The target is CyaY, a bacterial iron donor protein.

Target sequence: MEAESQYFARAKEAFTRIEAAFDQIDVDVVDCERTTSDVITMLFLNGVKCVVNTQRPTQQIWVASNAQAWHFAWDESASKWLDPRREGSELFDTLTRIVVTNASLELEF

Starting antibody Fv: VH: EVKLDETGGGLVQPGRPMKLSCVASGFVFLFYYINWVRQSPEKGLEWVAQIKRQINGGETYYSDSVKGRFTISRDDSKSSVYLQMNNLRAEDMGIYYCTSTRRPKYYWGQGTLVTVSA VL: DVVMTQTPLSLPVSLGDQASISCRSSQSLLDSDGNNYLHWYLQKPGQSPKLLIYKASNRYSGVPDRFSGSGSGTDFTLKISRVEAEDLGVYFCSQDLEFPYTFGGGTKLEIK

Predicted starting complex, target first:
Amino acid sequence: MEAESQYFARAKEAFTRIEAAFDQIDVDVVDCERTTSDVITMLFLNGVKCVVNTQRPTQQIWVASNAQAWHFAWDESASKWLDPRREGSELFDTLTRIVVTNASLELEF
Amino acid sequence: EVKLDETGGGLVQPGRPMKLSCVASGFVFLFYYINWVRQSPEKGLEWVAQIKRQINGGETYYSDSVKGRFTISRDDSKSSVYLQMNNLRAEDMGIYYCTSTRRPKYYWGQGTLVTVSA
Amino acid sequence: DVVMTQTPLSLPVSLGDQASISCRSSQSLLDSDGNNYLHWYLQKPGQSPKLLIYKASNRYSGVPDRFSGSGSGTDFTLKISRVEAEDLGVYFCSQDLEFPYTFGGGTKLEIK
Repeated sequence: MEAESQYFARAKEAFTRIEAAFDQIDVDVVDCERTTSDVITMLFLNGVKCVVNTQRPTQQIWVASNAQAWHFAWDESASKWLDPRREGSELFDTLTRIVVTNASLELEF
Repeated sequence: EVKLDETGGGLVQPGRPMKLSCVASGFVFLFYYINWVRQSPEKGLEWVAQIKRQINGGETYYSDSVKGRFTISRDDSKSSVYLQMNNLRAEDMGIYYCTSTRRPKYYWGQGTLVTVSA
Repeated sequence: DVVMTQTPLSLPVSLGDQASISCRSSQSLLDSDGNNYLHWYLQKPGQSPKLLIYKASNRYSGVPDRFSGSGSGTDFTLKISRVEAEDLGVYFCSQDLEFPYTFGGGTKLEIK
């Protein structure tokens, strides 16, 4: 109960942080849209798409881009969204790399 | 410089078809939702149709007054949107604008006049 | 459909006057994201509508600060602090929260 409530709060904070990072970016450079309350979609000029969504049953944030996927879970000790299956990839570092790769834009979240 | 150029308007008899075109430049067209909006003295500004971005499935939406008669389409490789208007009626008369929207960007064309002769 | 009702239909002013235009919607335009999906346009004679204010209170790029928007839910106001000759024309409110998108009937701002 408390864990589920904390998940929703943390996921909301993460999505707000992602949206805020793109507020200062011209939409003709990289398009970032909150397509539903649970989904953020990024569209790049090279045709690549990056989808970020909540995954409530597992209490994760999922990212998919270029046939790759990450499943980020909140790590209490690190206070970070990590994917242990992907060598401990961190959510915002992963998004930074995706944006650099597809738009040549160094974005800080 | 942003530009939306509507063409294809003119005089048409009731019951006949007409196709409008809108060519965009100065922005990344494929990132934008596209609408047609018309304006007449009797009804004012009236939304007609929308086509979503292809990456979002390219879904189309129509006002009830044109549903089944009008078809909106887009060709991102030509930065163009089209409105196929079939079985035109007097109430379809007006200036037709194409609009491109991706907040906070809202672009309007100059409009093309459609006259349906009585 | 969301009905958009503008008042007044005609607003005669002298240059330098303050002008105030009202728009009411038949349903709330406040979305769960905290934004009001209400926009204001100016159409000058022979031109297409041009956006002035988006999401109730945000001035569009290049719009002078004498234009301001306020309100929330169903009641919205556009104010012009000091009317200039270039401000004359027809003002429209619009909503794009729900299909069909709808527009107000317009308010003609004109010289007394």

Every structure and outcome here comes from computational prediction, and none from a laboratory measurement.

The first mutant combines H:Phe31→Asn and H:Ile55→Glu (H: and L: mark the antibody's heavy and light chains, each numbered sequentially; unprefixed residues are the target's). H:Phe31, in CDR-H1, rests against Asp28, Asp31, Leu43 and Leu45, while H:Ile55, in CDR-H2, touches Leu43 and Lys49. In this mutant, the predicted hold on the target is weaker, and it is set aside. No reliable pose emerges, but both substitutions put polar groups beside leucines, probably sacrificing hydrophobic contact.

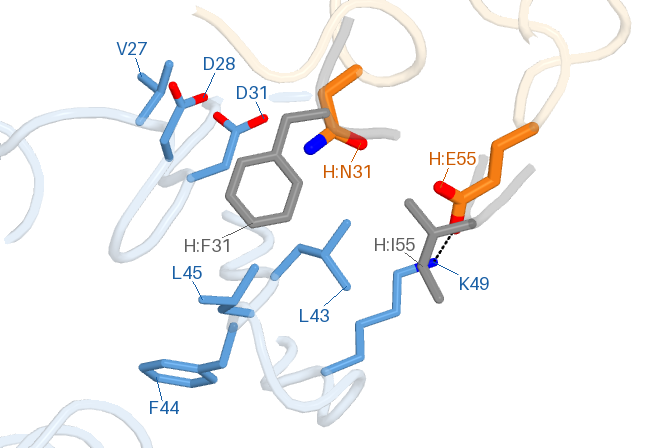
H:Phe31→Asn and H:Ile55→Glu near Asp28, Asp31, Leu43, Leu45 and Lys49, with old side chains gray, new ones orange and target residues blue. In every panel, a dashed line is a polar contact in that particular model; the text follows the consensus of the predictions, so the two can differ.

Next, H:Phe31→Leu replaces the same ring, while H:Arg53→Lys changes a CDR-H2 residue that forms salt bridges with Asp31 and Glu33. The pair is expected to weaken binding. Its placement is uncertain, so we cannot tell which contacts suffer. Leucine stays hydrophobic and lysine stays positive, which suggests that shape matters at one or both sites.

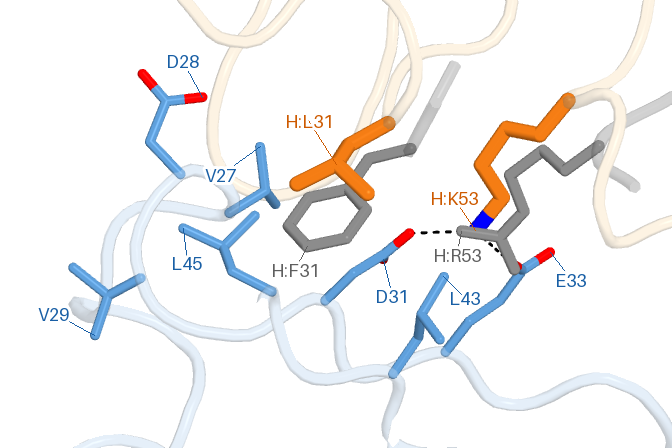
H:Phe31→Leu and H:Arg53→Lys with the target's Asp28, Asp31, Glu33, Leu43 and Leu45.

Another mutant carries H:Leu30→Ile, H:Phe31→Met, H:Tyr32→Arg and H:Arg103→Leu. Besides the ring at H:31, these replace a tyrosine that hydrogen-bonds to Asp28, and residues that only graze Leu43 (H:Leu30) and Val27 (H:Arg103, in CDR-H3). Predicted engagement with the target fades. The geometry is unresolved; losing neighboring aromatic rings is a plausible cause, but no substitution can be singled out.

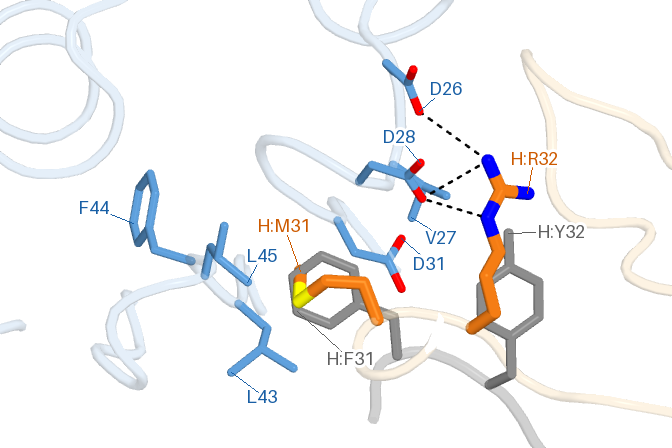
H:Phe31→Met and H:Tyr32→Arg near Val27, Asp28, Asp31, Leu43 and Leu45.

Now take H:Val28→Trp, H:Phe31→Pro, H:Arg53→Gln and H:Asn56→His. H:Val28 lies against Asp28 and Leu45 and hydrogen-bonds to Asp28 through its backbone, while H:Asn56 brushes Glu33 and Thr35. The ring at H:31 and the salt bridges from H:53 are as before. This mutant is dropped, being predicted to bind worse. It has no dependable pose. Proline may distort CDR-H1, and neutral glutamine cannot form salt bridges.

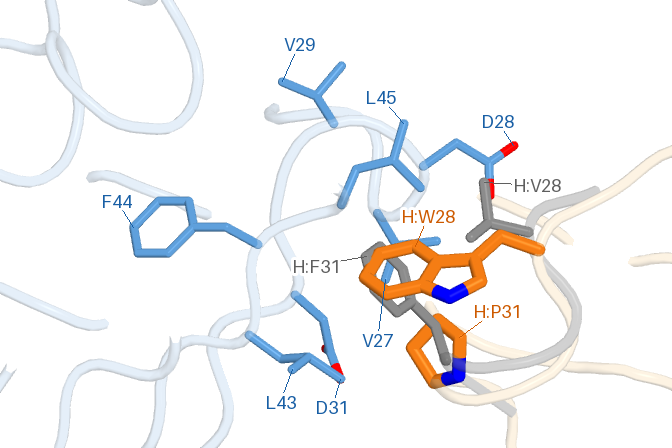
H:Phe31→Pro and H:Val28→Trp near Asp28, Asp31, Leu43 and Leu45.

H:Arg53→Lys now appears alone, at the position that pairs with Asp31 and Glu33. Relative to the starting design, it is predicted to bind better, and it becomes the best design so far. Lysine keeps the salt bridges, and H:Phe31 gains contact with Val30. The smaller charged tip may fit more easily between the carboxylates. This also points to H:Phe31→Leu as the likely liability in the earlier pair.

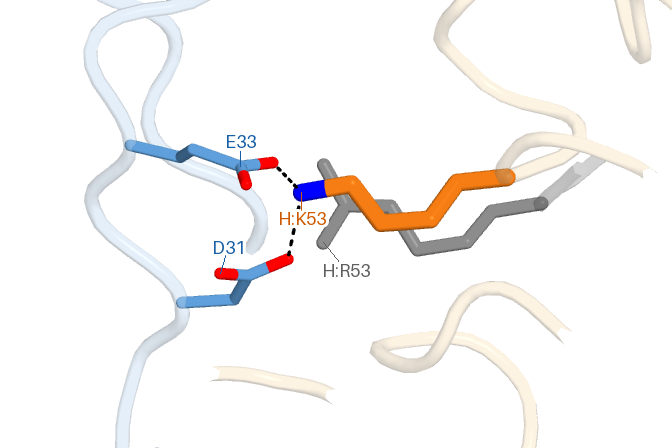
H:Arg53→Lys with the target's Asp31 and Glu33.

On this background come H:Phe27→Tyr, H:Ile55→Met, H:Arg102→Leu and H:Arg103→Ser. H:Phe27 and H:Arg103 lightly touch Asp28 and Val27, respectively, and H:Ile55 meets Thr41, Leu43 and Lys49. H:Arg102 lies against Val27, forms a salt bridge with Asp31 and hydrogen-bonds to the Cys32 backbone. The binder bearing these substitutions falls far below the best design so far in predicted binding. It cannot be placed reliably. Removing both arginines leaves less to complement an acidic surface, which may contribute.

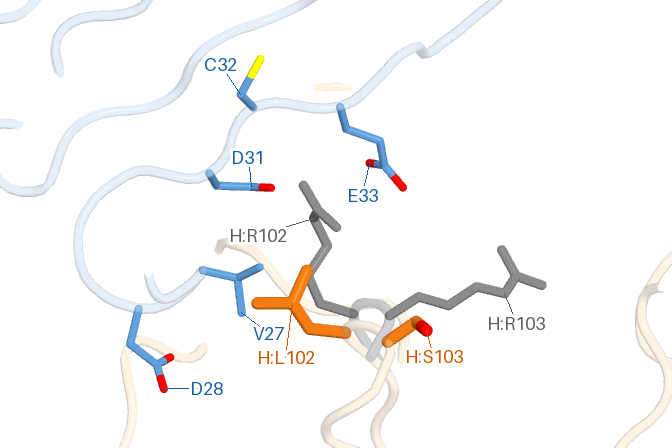
H:Arg102→Leu and H:Arg103→Ser, laid onto the earlier design's pose, near Val27, Asp31 and Cys32.

H:Lys105→Tyr replaces a CDR-H3 lysine that touches Val27 and forms salt bridges with Asp26 and Asp28. In this mutant, the modelled hold on the target is much weaker. No trustworthy pose is available, but the substitution stands alone, so the loss belongs to it. A bulky, neutral ring probably suits this acidic loop poorly.

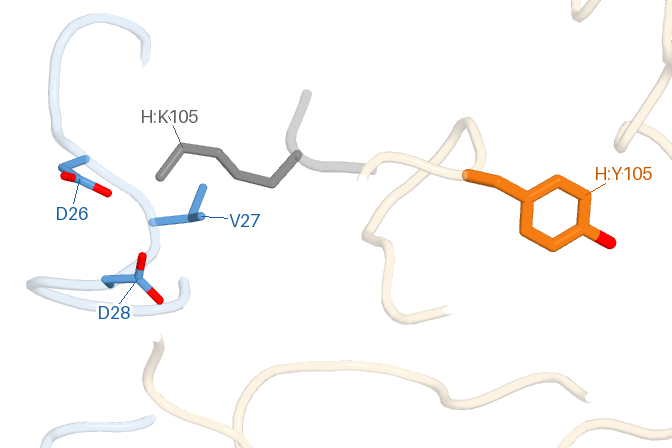
H:Lys105→Tyr, laid onto the earlier design's pose, beside Asp26, Val27 and Asp28.

H:Lys53→Trp is paired with H:Tyr107→Asn. The lysine bridges Asp31 and Glu33, whereas the CDR-H3 tyrosine has no consistent target contact. Together they are expected to weaken binding greatly. The arrangement is uncertain. Tryptophan leaves the carboxylates without their positive partner, though losing the tyrosine could also unsettle the antibody's own loop.

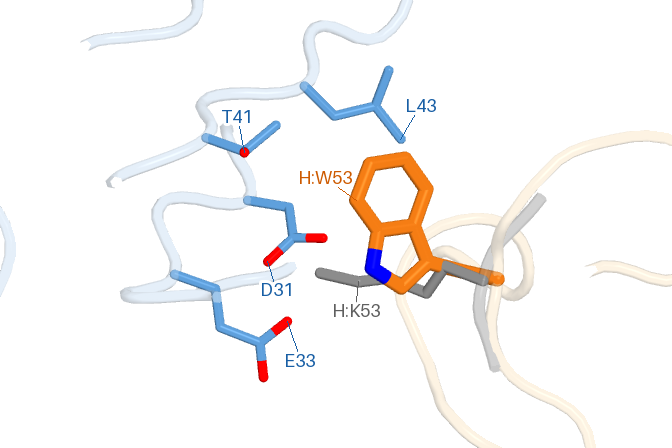
H:Lys53→Trp, laid onto the earlier design's pose, near Asp31, Glu33, Thr41 and Leu43.

Consider H:Ile55→Leu with H:Arg102→Asn. The isoleucine contacts Thr41, Leu43 and Lys49, and the arginine engages Val27, Asp31 and the Cys32 backbone. Modelled engagement with the target intensifies sharply, making this the best design so far.

H:Leu55 now lies across Asp31, Glu33, Thr41, Met42 and Leu43, on the target's strands. H:Asn102 keeps Val27 and hydrogen-bonds to Asp31. Nearby, H:Lys53 settles against Asp31, H:Gln54 reaches Leu43 and H:Asn56 hydrogen-bonds to Glu33, while CDR-H1 gives up some contact with Val27, Leu43 and Phe44. Leucine's different branching and asparagine's shorter reach may let CDR-H2 seat more closely, but their contributions cannot be separated.

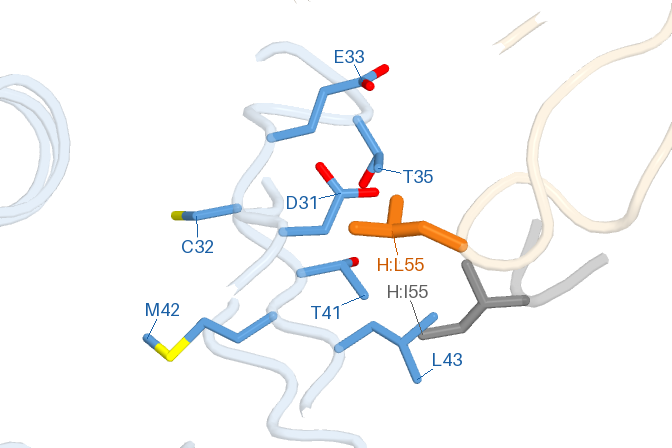
H:Ile55→Leu with the target's Asp31, Glu33, Thr41, Met42 and Leu43.

The next mutant has H:Lys53→Arg, H:Leu55→Ile, H:Asn102→Gly and L:Asp33→Asn. The heavy-chain residues being replaced all touch Asp31, while L:Asp33, in CDR-L1, makes no lasting contact. The mutant is discarded, with far worse predicted binding. Its pose is unresolved. It reverses earlier substitutions at H:53 and H:55 and removes the amide at H:102, so the fit around Asp31 probably suffers.

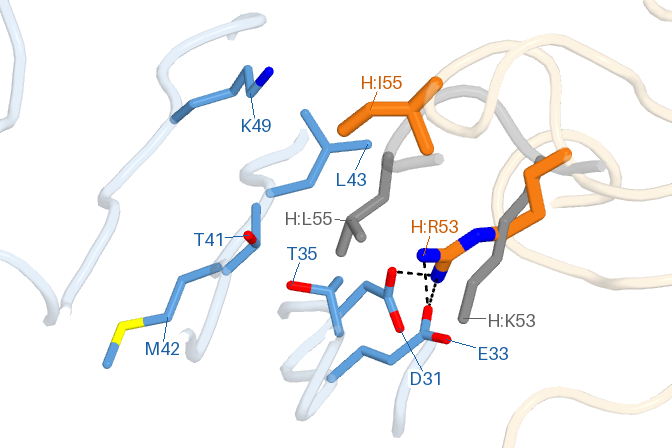
H:Leu55→Ile and H:Lys53→Arg near Asp31, Glu33, Thr41 and Leu43.

H:Phe31→Leu, H:Leu55→Met, H:Asn102→Gly and H:Pro104→Ala come together. The phenylalanine spans Asp28, Val30, Asp31, Leu43 and Leu45, the leucine covers the strands, the asparagine bonds to Asp31, and the proline skims Val27. Relative to the best design so far, this mutant is predicted to bind far worse. No clear pose results. Losing the ring is one suspect, and glycine and alanine may also make CDR-H3 too flexible.

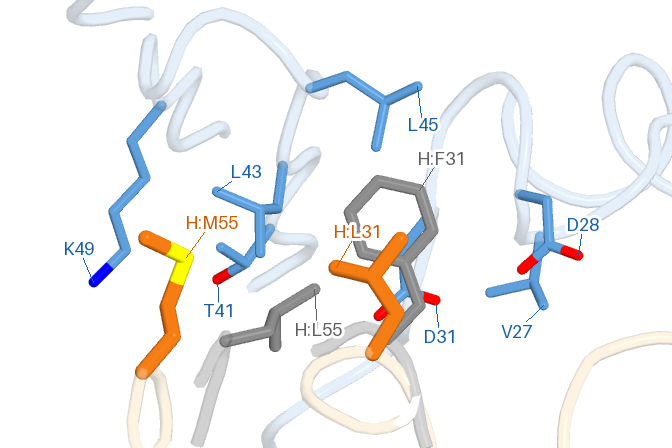
H:Phe31→Leu and H:Leu55→Met near Asp28, Asp31, Thr41, Leu43 and Leu45.

Now consider H:Asn56→Arg, H:Gly57→Asn, H:Arg103→Lys and H:Pro104→Asn. H:Asn56 hydrogen-bonds to Glu33, H:Gly57 has no stable contact, and H:Arg103 and H:Pro104 only graze Val27. The binder bearing these substitutions is predicted to outperform the best design so far, and takes its place.

H:Arg56 forms a salt bridge with Glu33 and rests on Thr35. H:Lys103 touches Val27, hydrogen-bonds to the Cys32 backbone and forms a salt bridge with Asp23, on a helix. H:Asn57 and H:Asn104 merely brush Lys49 and Val27, respectively. H:Tyr33 hydrogen-bonds to Glu33, while H:Lys105 loses its salt bridges. The new charge pairs plausibly outweigh that loss, although no substitution is tested alone.

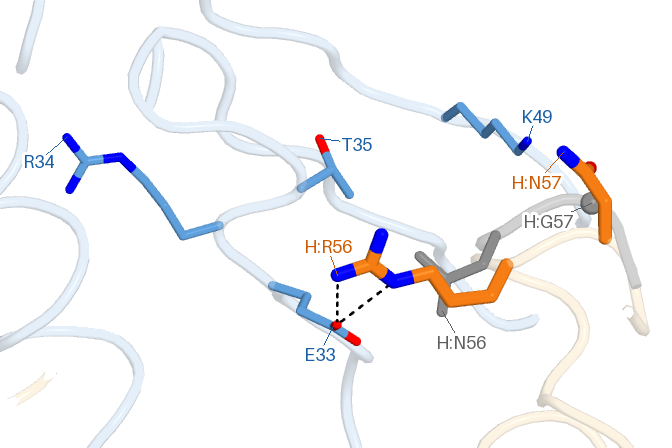
H:Asn56→Arg and H:Gly57→Asn with the target's Glu33, Arg34, Thr35 and Lys49.

H:Phe31→Trp and H:Leu55→Met alter the ring beside Leu43 and Leu45 and the leucine lying on Asp31, Cys32, Glu33, Thr41 and Leu43. In this mutant, the computed hold on the target is essentially unchanged, and neither substitution is kept. Tryptophan gives up Leu43 but adds Val29 and Phe44; methionine keeps leucine's partners and adds Thr35. Each preserves the general character of its site, which may explain the tolerance.

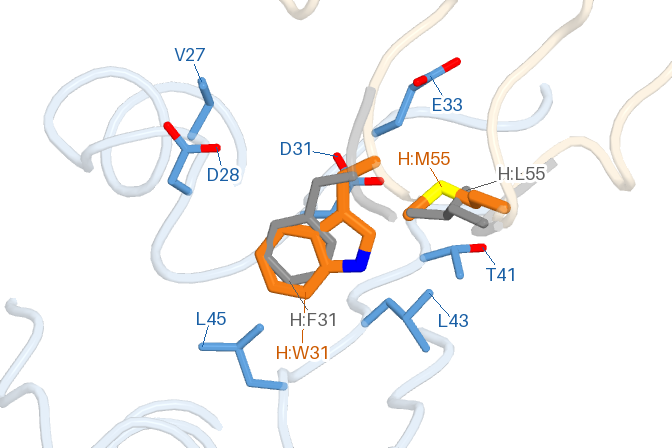
H:Phe31→Trp and H:Leu55→Met near Asp28, Asp31, Glu33, Thr41, Leu43 and Leu45.

H:Phe31→Ser, by itself, replaces the ring that spans Asp28, Val30, Asp31, Leu43 and Leu45. It is expected to weaken binding. Serine reaches only Asp31. H:Tyr32 picks up Val27, and H:Lys105 trades Val27 for its former salt bridges, while H:Lys103 loses Asp23. The likely cost is leaving the target's hydrophobic side chains uncovered.

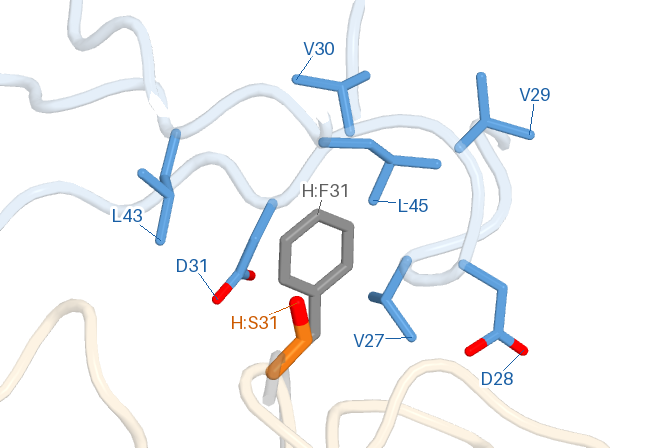
H:Phe31→Ser with the target's Asp28, Val30, Asp31, Leu43 and Leu45.

Within CDR-H1, we next have H:Phe27→Trp, H:Val28→Pro, H:Leu30→Ile and H:Tyr32→Arg. H:Val28 and H:Tyr32 hydrogen-bond to Asp28, while H:Phe27 and H:Leu30 are marginal neighbors of Asp28 and Leu43, respectively. Computed engagement with the target fades sharply. H:Trp27 and H:Ile30 stay peripheral. Proline still touches Asp28 and Leu45 but has no backbone NH to donate, and H:Lys103 loses its bond to Cys32. H:Arg32 forms a salt bridge with Asp28, and H:Lys105 with Asp26 and Asp28, yet these apparently cannot compensate for the lost backbone bonds and tyrosine ring.

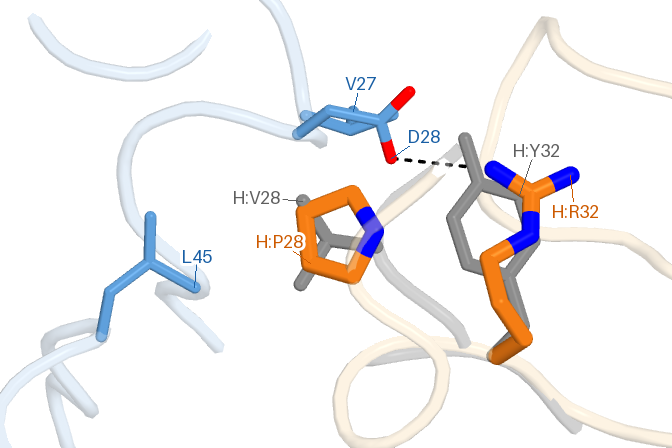
H:Val28→Pro and H:Tyr32→Arg with the target's Val27, Asp28 and Leu45.

H:Val28→Thr changes only the valine that touches Leu45 and bonds to Asp28 through its backbone. The prediction is no real gain and no real loss, so valine stays. Threonine keeps that bond and adds one to the backbone of Asp28, but loses Leu45; H:Asn102 also bonds to the Val27 backbone. The polar gains may roughly balance the hydrophobic loss.

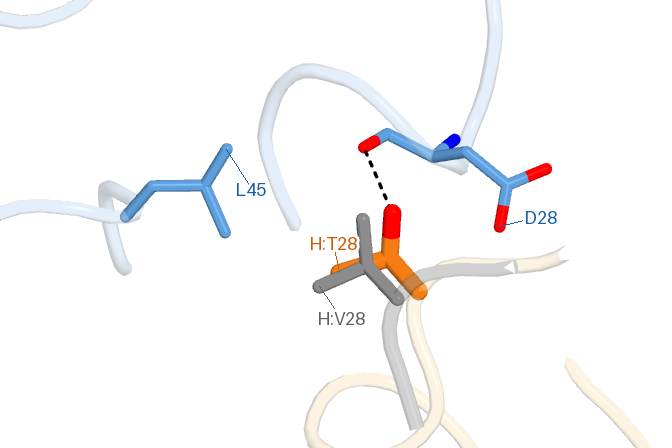
H:Val28→Thr with the target's Asp28 and Leu45.

H:Phe27→Asn and H:Leu55→Phe replace a ring at the edge of Asp28 and the leucine on the target's strands. Relative to the best design so far, the mutant is expected to bind far worse. H:Asn27 touches Leu45, and H:Phe55 keeps most of leucine's partners, exchanging Cys32 for Thr35. Despite some gains elsewhere, H:Val28 loses its backbone bond, H:Gln54 leaves Leu43, and H:Lys53 sits less snugly on Asp31. The rigid ring at H:55 may displace its neighbors, or H:Phe27 may be needed to support CDR-H1.

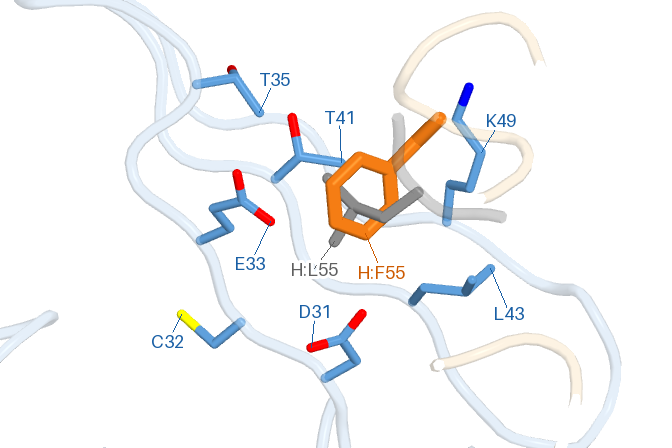
H:Leu55→Phe with the target's Asp31, Glu33, Thr35, Thr41 and Leu43.

H:Asn102→Val replaces the amide that rests on Val27 and hydrogen-bonds to Asp31. The binder bearing it is predicted to underperform the best design so far by a wide margin. Valine makes no sustained contact. H:Lys103 shifts from Asp23 to Asp26 and Asp28, and although H:Asn57 bonds to Lys49, H:Val28 and H:Tyr33 lose their hydrogen bonds. A polar link to Asp31 probably helps keep the whole interface in register.

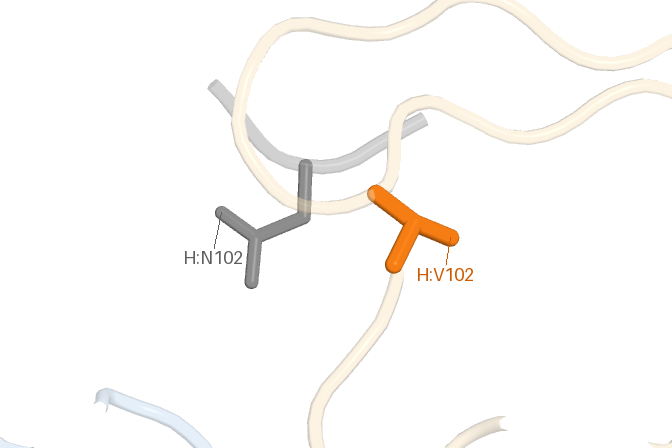
H:Asn102→Val, with the old binder laid onto the new pose and no target residue close enough to be drawn.

The overall best design carries H:Arg53→Lys, H:Ile55→Leu, H:Asn56→Arg, H:Gly57→Asn, H:Arg102→Asn, H:Arg103→Lys and H:Pro104→Asn. It has a confidently modelled interface and is predicted to bind far better than the starting antibody.

Its sequence is: VH: EVKLDETGGGLVQPGRPMKLSCVASGFVFLFYYINWVRQSPEKGLEWVAQIKKQLRNGETYYSDSVKGRFTISRDDSKSSVYLQMNNLRAEDMGIYYCTSTNKNKYYWGQGTLVTVSA VL: DVVMTQTPLSLPVSLGDQASISCRSSQSLLDSDGNNYLHWYLQKPGQSPKLLIYKASNRYSGVPDRFSGSGSGTDFTLKISRVEAEDLGVYFCSQDLEFPYTFGGGTKLEIK

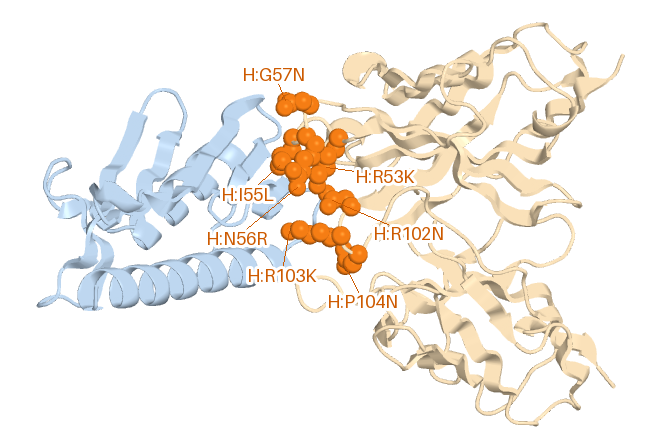
The whole final complex, with the target pale blue, the binder pale orange and side chains that differ from the start shown as orange spheres.

The predictions favor a heavy chain that meets this target's acidic residues with well-placed positive charges and hydrogen-bond donors while covering the hydrophobic patch beside them. For Asp31 and Glu33, that means lysine at H:53, supported by arginine at H:56, tyrosine at H:33 and asparagine at H:102. Lysine at H:103 reaches Asp23 and the Cys32 backbone. Lysine at H:105 is worth retaining over tyrosine, even though it touches only Val27 in the best design.

For the patch around Val30, Leu43 and Leu45, the predictions favor an aromatic ring at H:31 and leucine at H:55; tryptophan and methionine are tolerated there as a pair. Asp28 is best met by tyrosine at H:32 and a free backbone NH at H:28, from valine or threonine.

The clearest things to avoid, each predicted to weaken binding on its own, are serine at H:31, valine at H:102 and tyrosine at H:105. Proline in CDR-H1, a neutral residue at H:53, glycine at H:102 and phenylalanine at H:55 are also suspect, though they appear only in combinations. Extra salt bridges do not by themselves improve the prediction, and seem to help only when the packing and backbone hydrogen bonds around them survive.